Tuning a minibinder against a Marinifilaceae Rieske domain-containing protein

The target is a Rieske domain-containing protein from Marinifilaceae: MEVIKLNRSIFQRILGKPATELPENNDFWSFTDSKITIKLSEANGLSKPDGAVRLEGKGLPNRIILVHGKKDQYQAYDNKCTHMGRRVDPVPGTETVQCCSVNCATFNQKGEVIDGPTKKPLKTHPVTLENDKLIITLN

The starting minibinder is: DFIEEALEEAEDAADDDDDDDDDDDDDQKGNKKFVKYIVISILFIIVRYIKKNEPDSKKSDELVIKAMKKMLKFLKRSNSPLSNKAIKFLDRIL

In silico complex, binder last:
């Protein structure tokens, strides 16, 4: 499988600047009892396929990235690449997430490594849809 | 101007990218931030120099990567505490 790489400058990759911006506010989600609850109607970054939101803080044990995949399915990953801990971003149209560093560790929807300098899989978390809320259960 | 911009970006990146979970004391954390700042500053100078002399972005990126690998090789010879921090950070960039 040929891996498509995000079009990022070498400057951005050196800085470790992810393509996914932080949300404007964090009012659309909460974290308690190892579950993240997202008000999907208020999560503008998830409105279209290949959209993503970064979830950070609020007592989370690790950074999380939540991606709107194909067929309105959602994937949640630890937002910490298994190579050296930098953030990952979805690559549009590929159903993969990719580290922002130079050699672009790339993972499929199951968190399996498909390219890059690491052999360790990226942790994923179950996501369920209940009415207009997404529930991420951290393992 | 060019150097000033590179130093500003390096300072911001050094502040934002320190997200490891190693148990270092405060002196070691200060050294990690300083090393990140120096490495990013050097890399930005190298990148701007290479891109001035090689307009094709694919070729210039390959030259930058080669330069980073040469920096790793050089740093591994010294085997000092500061060089080890720089090696770890370069590995993180790659």
């Amino acid at each position: 499988m040929e891996v498509i790489k995000l079009n990022r400058s070498i400057f951005q990759r050196i800085l470790g600047k992810p393509a996914t911006e932080l949300p404007e506010n964090n009012d659309f989600w909460s974290f308690t009892d190892s579950k993240i609850t997202i008000k999907l109607s208020e999560a503008n970054g998830l409105s279209k396929p290949d959209g993503a939101v970064r979830l950070e803080g609020k007592g989370l044990p690790n950074r999380i990235i939540l991606v709107h995949g194909k067929k309105d399915q959602y994937q949640a990953y630890d937002n910490k690449c298994t190579h050296m801990g930098r953030r990952v971003d979805p690559v549009p149209g590929t159903e993969t997430v990719q580290c922002c560093s130079v050699n672009c560790a790339t993972f499929n929807q199951k968190g399996e490594v498909i390219d890059g300098p690491t052999k360790k899989p990226l942790k994923t978390h179950p996501v369920t849809l209940e009415n207009d809320k997404l529930i991420i259960t951290l393992n | 101007d060019f150097i000033e911009e590179a130093l500003e970006e390096a300072e911001d990146a050094a502040d934002d990218d320190d997200d490891d979970d190693d148990d270092d004391d405060d002196d070691q954390k200060g050294n990690k931030k300083f090393v990140k700042y120096i490495v990013i500053s050097i890399l930005f100078i190298i990148v701007r120099y290479i891109k001035k002399n090689e307009p094709d972005s694919k070729k210039s990126d390959e030259l930058v990567i080669k330069a980073m690998k040469k920096m790793l090789k050089f740093l591994k010879r010294s085997n000092s505490p500061l060089s080890n921090k720089a090696i770890k950070f370069l590995d993180r960039i790659l």

All structures and binding effects here are computed, not measured.

The first design makes the binder changes R48I and R92K, and the predicted verdict is neutral for binding. In helix 2, I48 only grazes target F11, which arginine lay against. In helix 4, K92 loses a hydrogen bond to the target M84 backbone but still rests on target M84 and R86. The template, meaning the best design so far, remains the starting sequence.

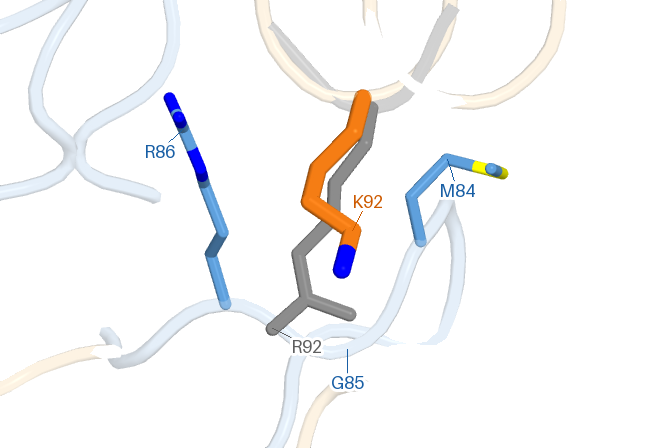
R92K beside target M84, G85 and R86, with the old side chain gray, the new one orange and the target blue. Each close-up shows one of several predicted models, with close polar atoms joined by dashes; a bond that most other predictions lack is treated as absent in the text.

A13I, I65F and R92Y: a far worse binder, by prediction. I13 in helix 1 scarcely reaches target L15, F65 in helix 3 moves from target V102 to N103, and Y92 loses the hydrogen bonds to target M84 and S101. The new shapes may fit poorly, but their effects cannot be separated.

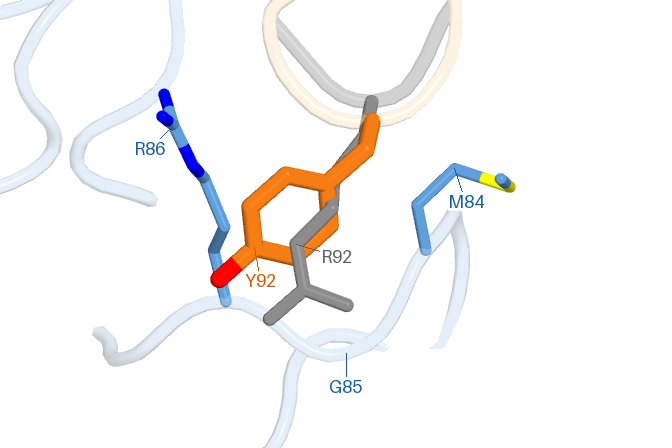
R92Y beside target M84, G85 and R86.

With D17V, L43F and I65Y, modelled binding comes out far weaker than the template's. Y65 keeps target V102 and loop residue V17 brushes target L15, but F43 in helix 2 largely loses target I14, while binder R48 and K51 leave target F11. New salt bridges from binder D20 to target R63 and R87 apparently cannot compensate.

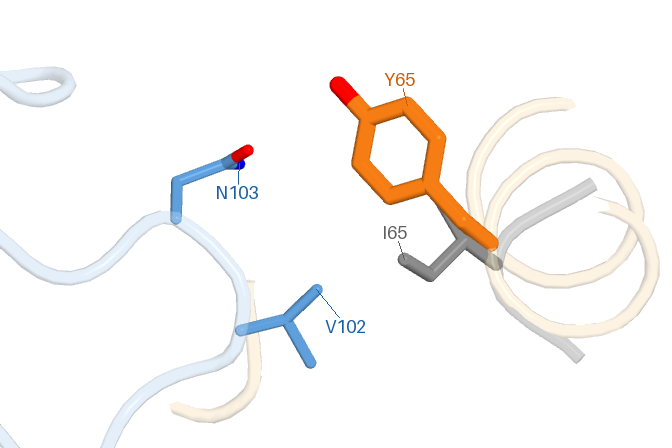
I65Y beside target V102 and N103.

The binder bearing D21A, I65L and I93L is predicted to underperform the template badly. Loop position 21 has no lasting contact either way. L93 in helix 4 preserves the contact with target I14 and the backbone hydrogen bond to target V102, but L65 hardly meets V102. Binder V47, R48 and K88 also lose contacts, so altered branching may disturb packing farther away.

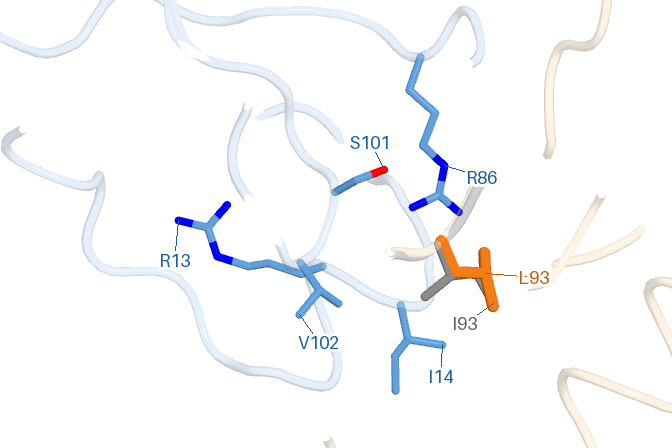
I93L among target R13, I14, R86, S101 and V102.

Next are D17V, V64K and R92Q, expected to bind much more loosely than the template. V17 stays clear of the target, and Q92 keeps arginine's hydrogen bonds. K64 in helix 3 still meets target I10, but puts a charge beside that hydrophobic side chain, a plausible cost. Binder K51 and K88 also lose target F11 and M84, respectively.

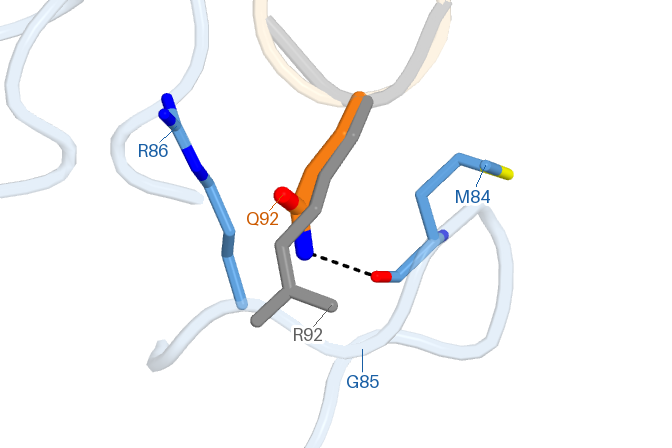
R92Q beside target M84, G85 and R86.

For Q28E and Y49A, the computed verdict is neutral for binding. Neither helix 2 position engages the target steadily before or after, which probably explains the tolerance. The template stays.

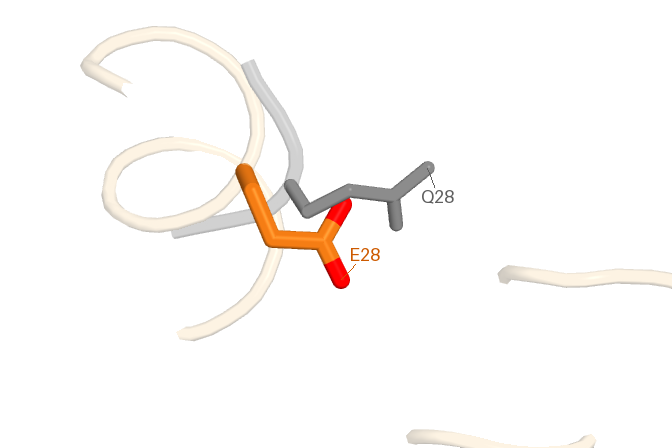
Q28E, with no target residue near enough to draw.

N31H, F44L and D91H: a better predicted binder. In helix 2, the smaller L44 keeps target F11 and L15 while giving up I14. H31 has no regular partner, and H91, like the aspartate it replaces, just skims target H83 and M84. These contacts do not explain the gain. All three changes enter the template.

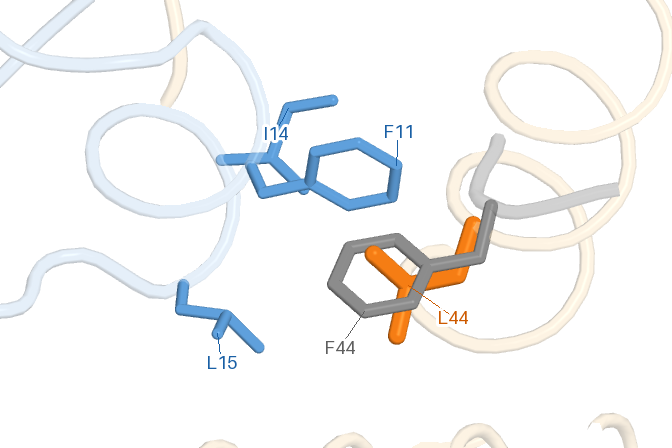
F44L beside target F11, I14 and L15.

With D61M and R92Y, predicted binding comes out weaker than the new template's. Position 61 in helix 3 meets target I10 either way. Y92 trades the hydrogen bonds to target M84 and S101 for one to R86. The binder shifts, and its D18 loses salt bridges to target R63 and R87. These losses seem to outweigh any relief from removing a positive charge near target R86.

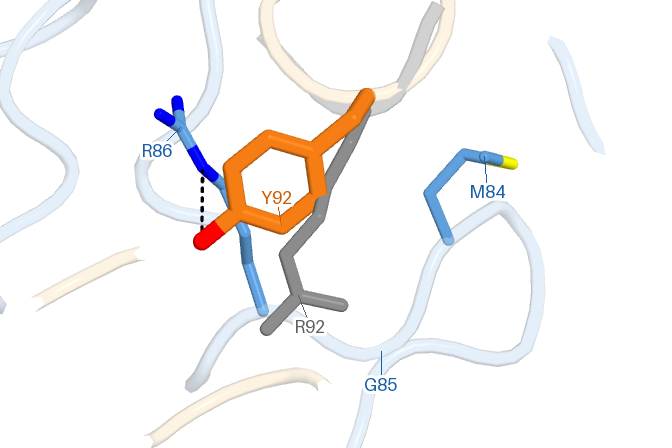
R92Y near target M84, G85 and R86.

The binder bearing D16M, S57A and I65V is expected to perform like the template, which is kept. Positions 16 and 57 make no sustained target contact. The shorter V65 nearly loses target V102, suggesting that close packing there is not essential.

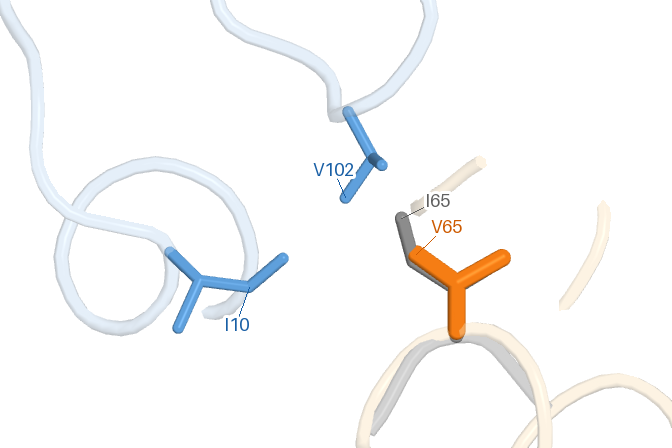
I65V beside target I10 and V102.

Then come E9Y and L94V, probably looser than the template according to the prediction. Position 9 in helix 1 remains at the edge of target L15. At the binder's C-terminus, V94 retains its backbone hydrogen bonds to target N103 but no longer covers V102, perhaps because valine lacks leucine's reach. Contacts with target I10, F11 and R86 also thin out.

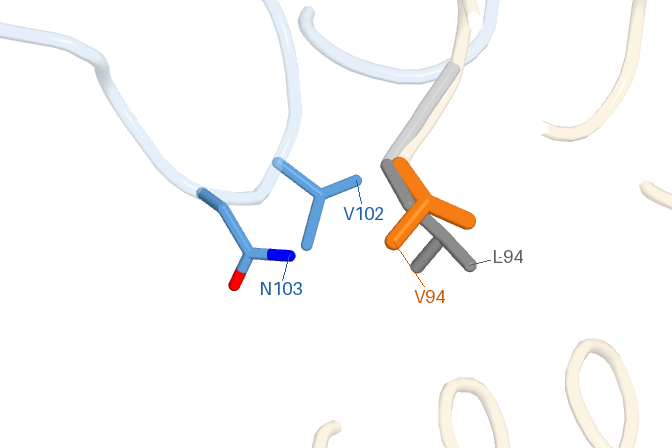
L94V beside target V102 and N103.

For I65F and L94Y, the modelled verdict is strongly destabilizing for binding. Both original side chains lean on target V102. Now F65 has no stable target contact, and Y94 makes only glancing ones, without the backbone hydrogen bonds to target N103. Aromatic rings may be too bulky to settle against this loop.

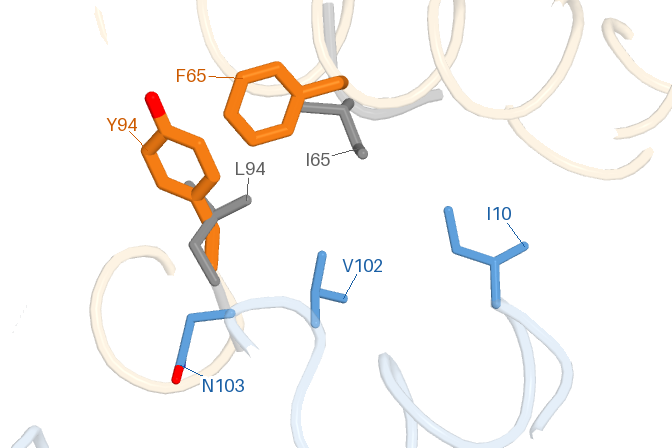
L94Y and I65F with target I10, V102 and N103.

E9D, K51L and D61M: a worse binder, as computed. D9 still brushes target L15, L51 in helix 2 keeps target F11, and M61 keeps target I10. The cost may lie elsewhere, since binder D18 loses its salt bridge to target R87, and binder R48 and L94 come off target F11 and V102, respectively.

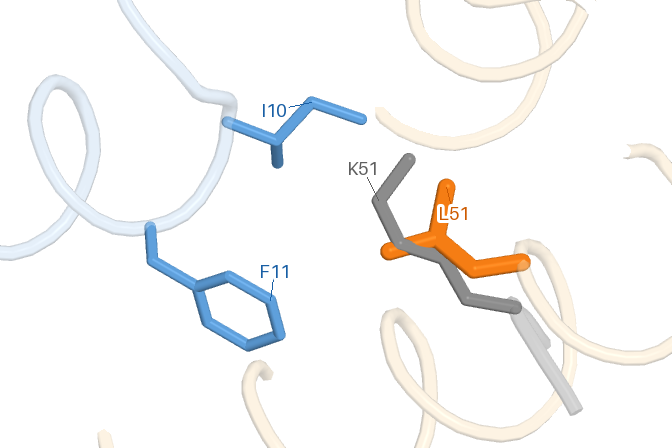
K51L beside target I10 and F11.

With L43A, K51I and I65V, binding is predicted to be weaker than the template's. A43 still meets target I14 and I51 meets target F11, while V65 draws back from target V102. Because I65V is tolerated in an earlier design, suspicion falls on alanine's smaller hydrophobic surface or the lost lysine.

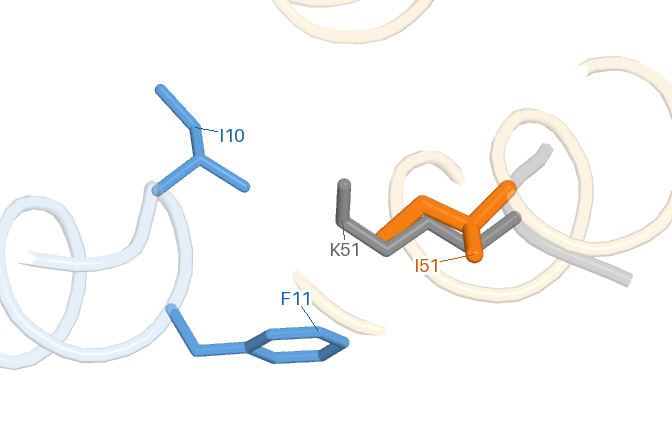
K51I beside target I10 and F11.

The binder bearing E9L and V47A outperforms the template in the predictions. L9 only skims target L15, as glutamate did. A47 in helix 2 releases target I10 but holds F11, and binder L44 now reaches target I14. A smaller side chain may let the helices settle together, though neither change is tested alone. Both join the template.

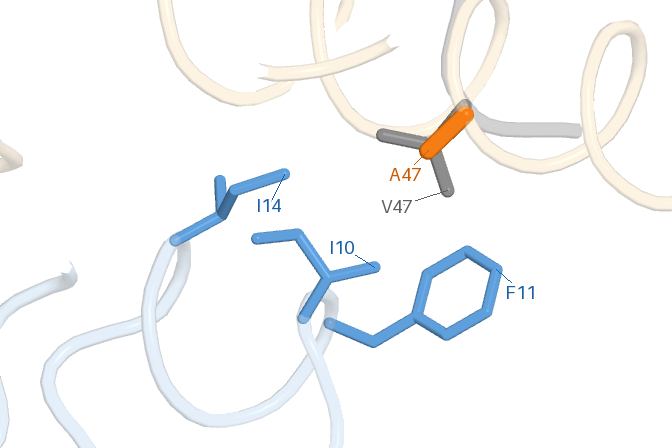
V47A beside target I10, F11 and I14.

Next are D16M and I65V, predicted to be indistinguishable from this template. Position 16 in helix 1 grazes target R87 with or without its negative charge, and V65 touches target I10 and V102 only lightly. Valine again seems acceptable, but neither change is kept.

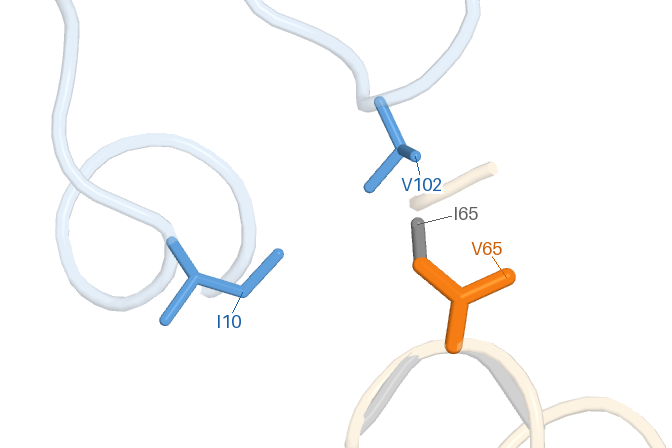
I65V near target I10 and V102.

For I40T and L43S, the predicted verdict is destabilizing for binding. In helix 2, T40 remains on the fringe of target I14 and L15, and S43 still sits against I14. Both changes offer a hydroxyl to hydrophobic side chains that cannot hydrogen-bond with it, a likely penalty.

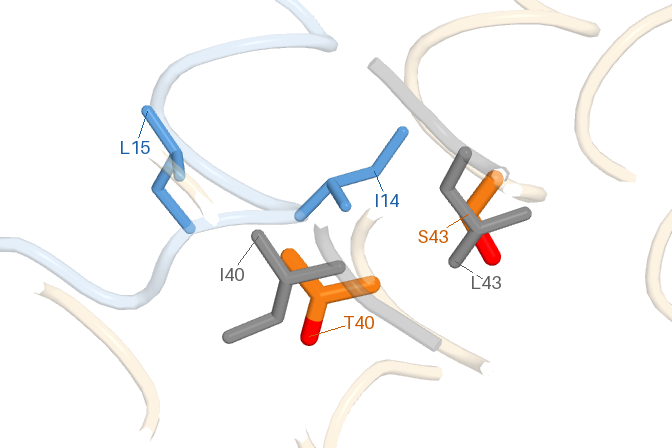
I40T and L43S beside target I14 and L15.

D16M, L43S and S83A: a worse binder in the modelling. M16 hardly reaches target R87, position 83 in binder helix 4 stays off the interface, and S43 again faces target I14. With D16M tolerated elsewhere, losing leucine's hydrophobic cover is the likeliest cause.

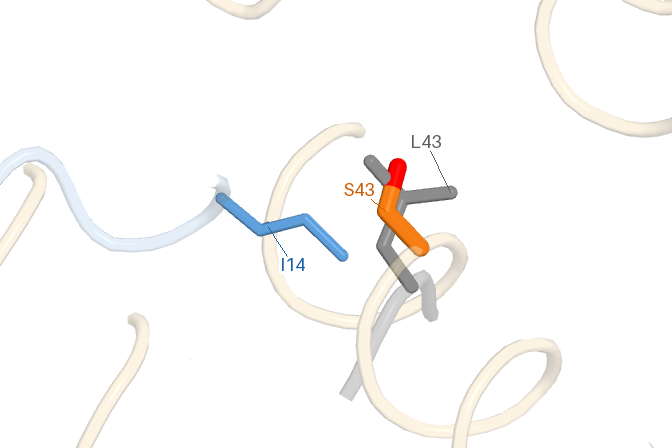
L43S beside target I14.

With D16M and K88R, computed binding comes out about equal to the template's. M16 loses a faint contact with target R87, while R88 in helix 4 lies more fully against target M84 than lysine did. The closer contact brings no evident benefit, and the template stays.

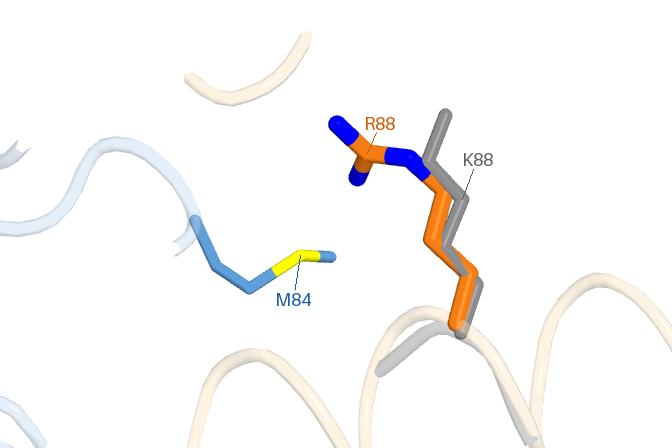
K88R beside target M84.

The best design overall carries E9L, N31H, F44L, V47A and D91H. It has a confidently modelled interface and is predicted to bind better than the start: DFIEEALELAEDAADDDDDDDDDDDDDQKGHKKFVKYIVISILLIIARYIKKNEPDSKKSDELVIKAMKKMLKFLKRSNSPLSNKAIKFLHRIL

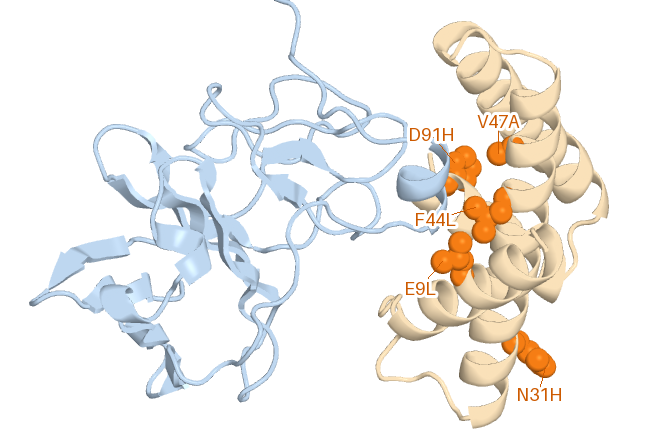
The final complex, with the target pale blue, the binder pale orange and side chains that differ from the start as orange spheres.

The predictions favor a mostly aliphatic surface against the target's helical patch of I10, F11, I14 and L15. On the binder, that means leucines at 43 and 44, alanines at 13 and 47, and support from V64 and M68, with the long side chains of R48 and K51 lying on target F11. Along the target's loops, they favor arginine at binder position 92 against target M84 and R86, with lysine apparently tolerated. Binder I93 and L94 add packing and backbone hydrogen bonds to target V102 and N103, position 65 suits isoleucine or valine, and the acidic D18 pairs with target R63 and R87.

Designs fare worse in the predictions when they put aromatic rings at binder positions 43, 65, 92 or 94, shorten L43 or L94, replace K51, or bring polar or charged groups to 43 or 64. Every design combines changes, so these preferences are inferred, and are firmest where they recur.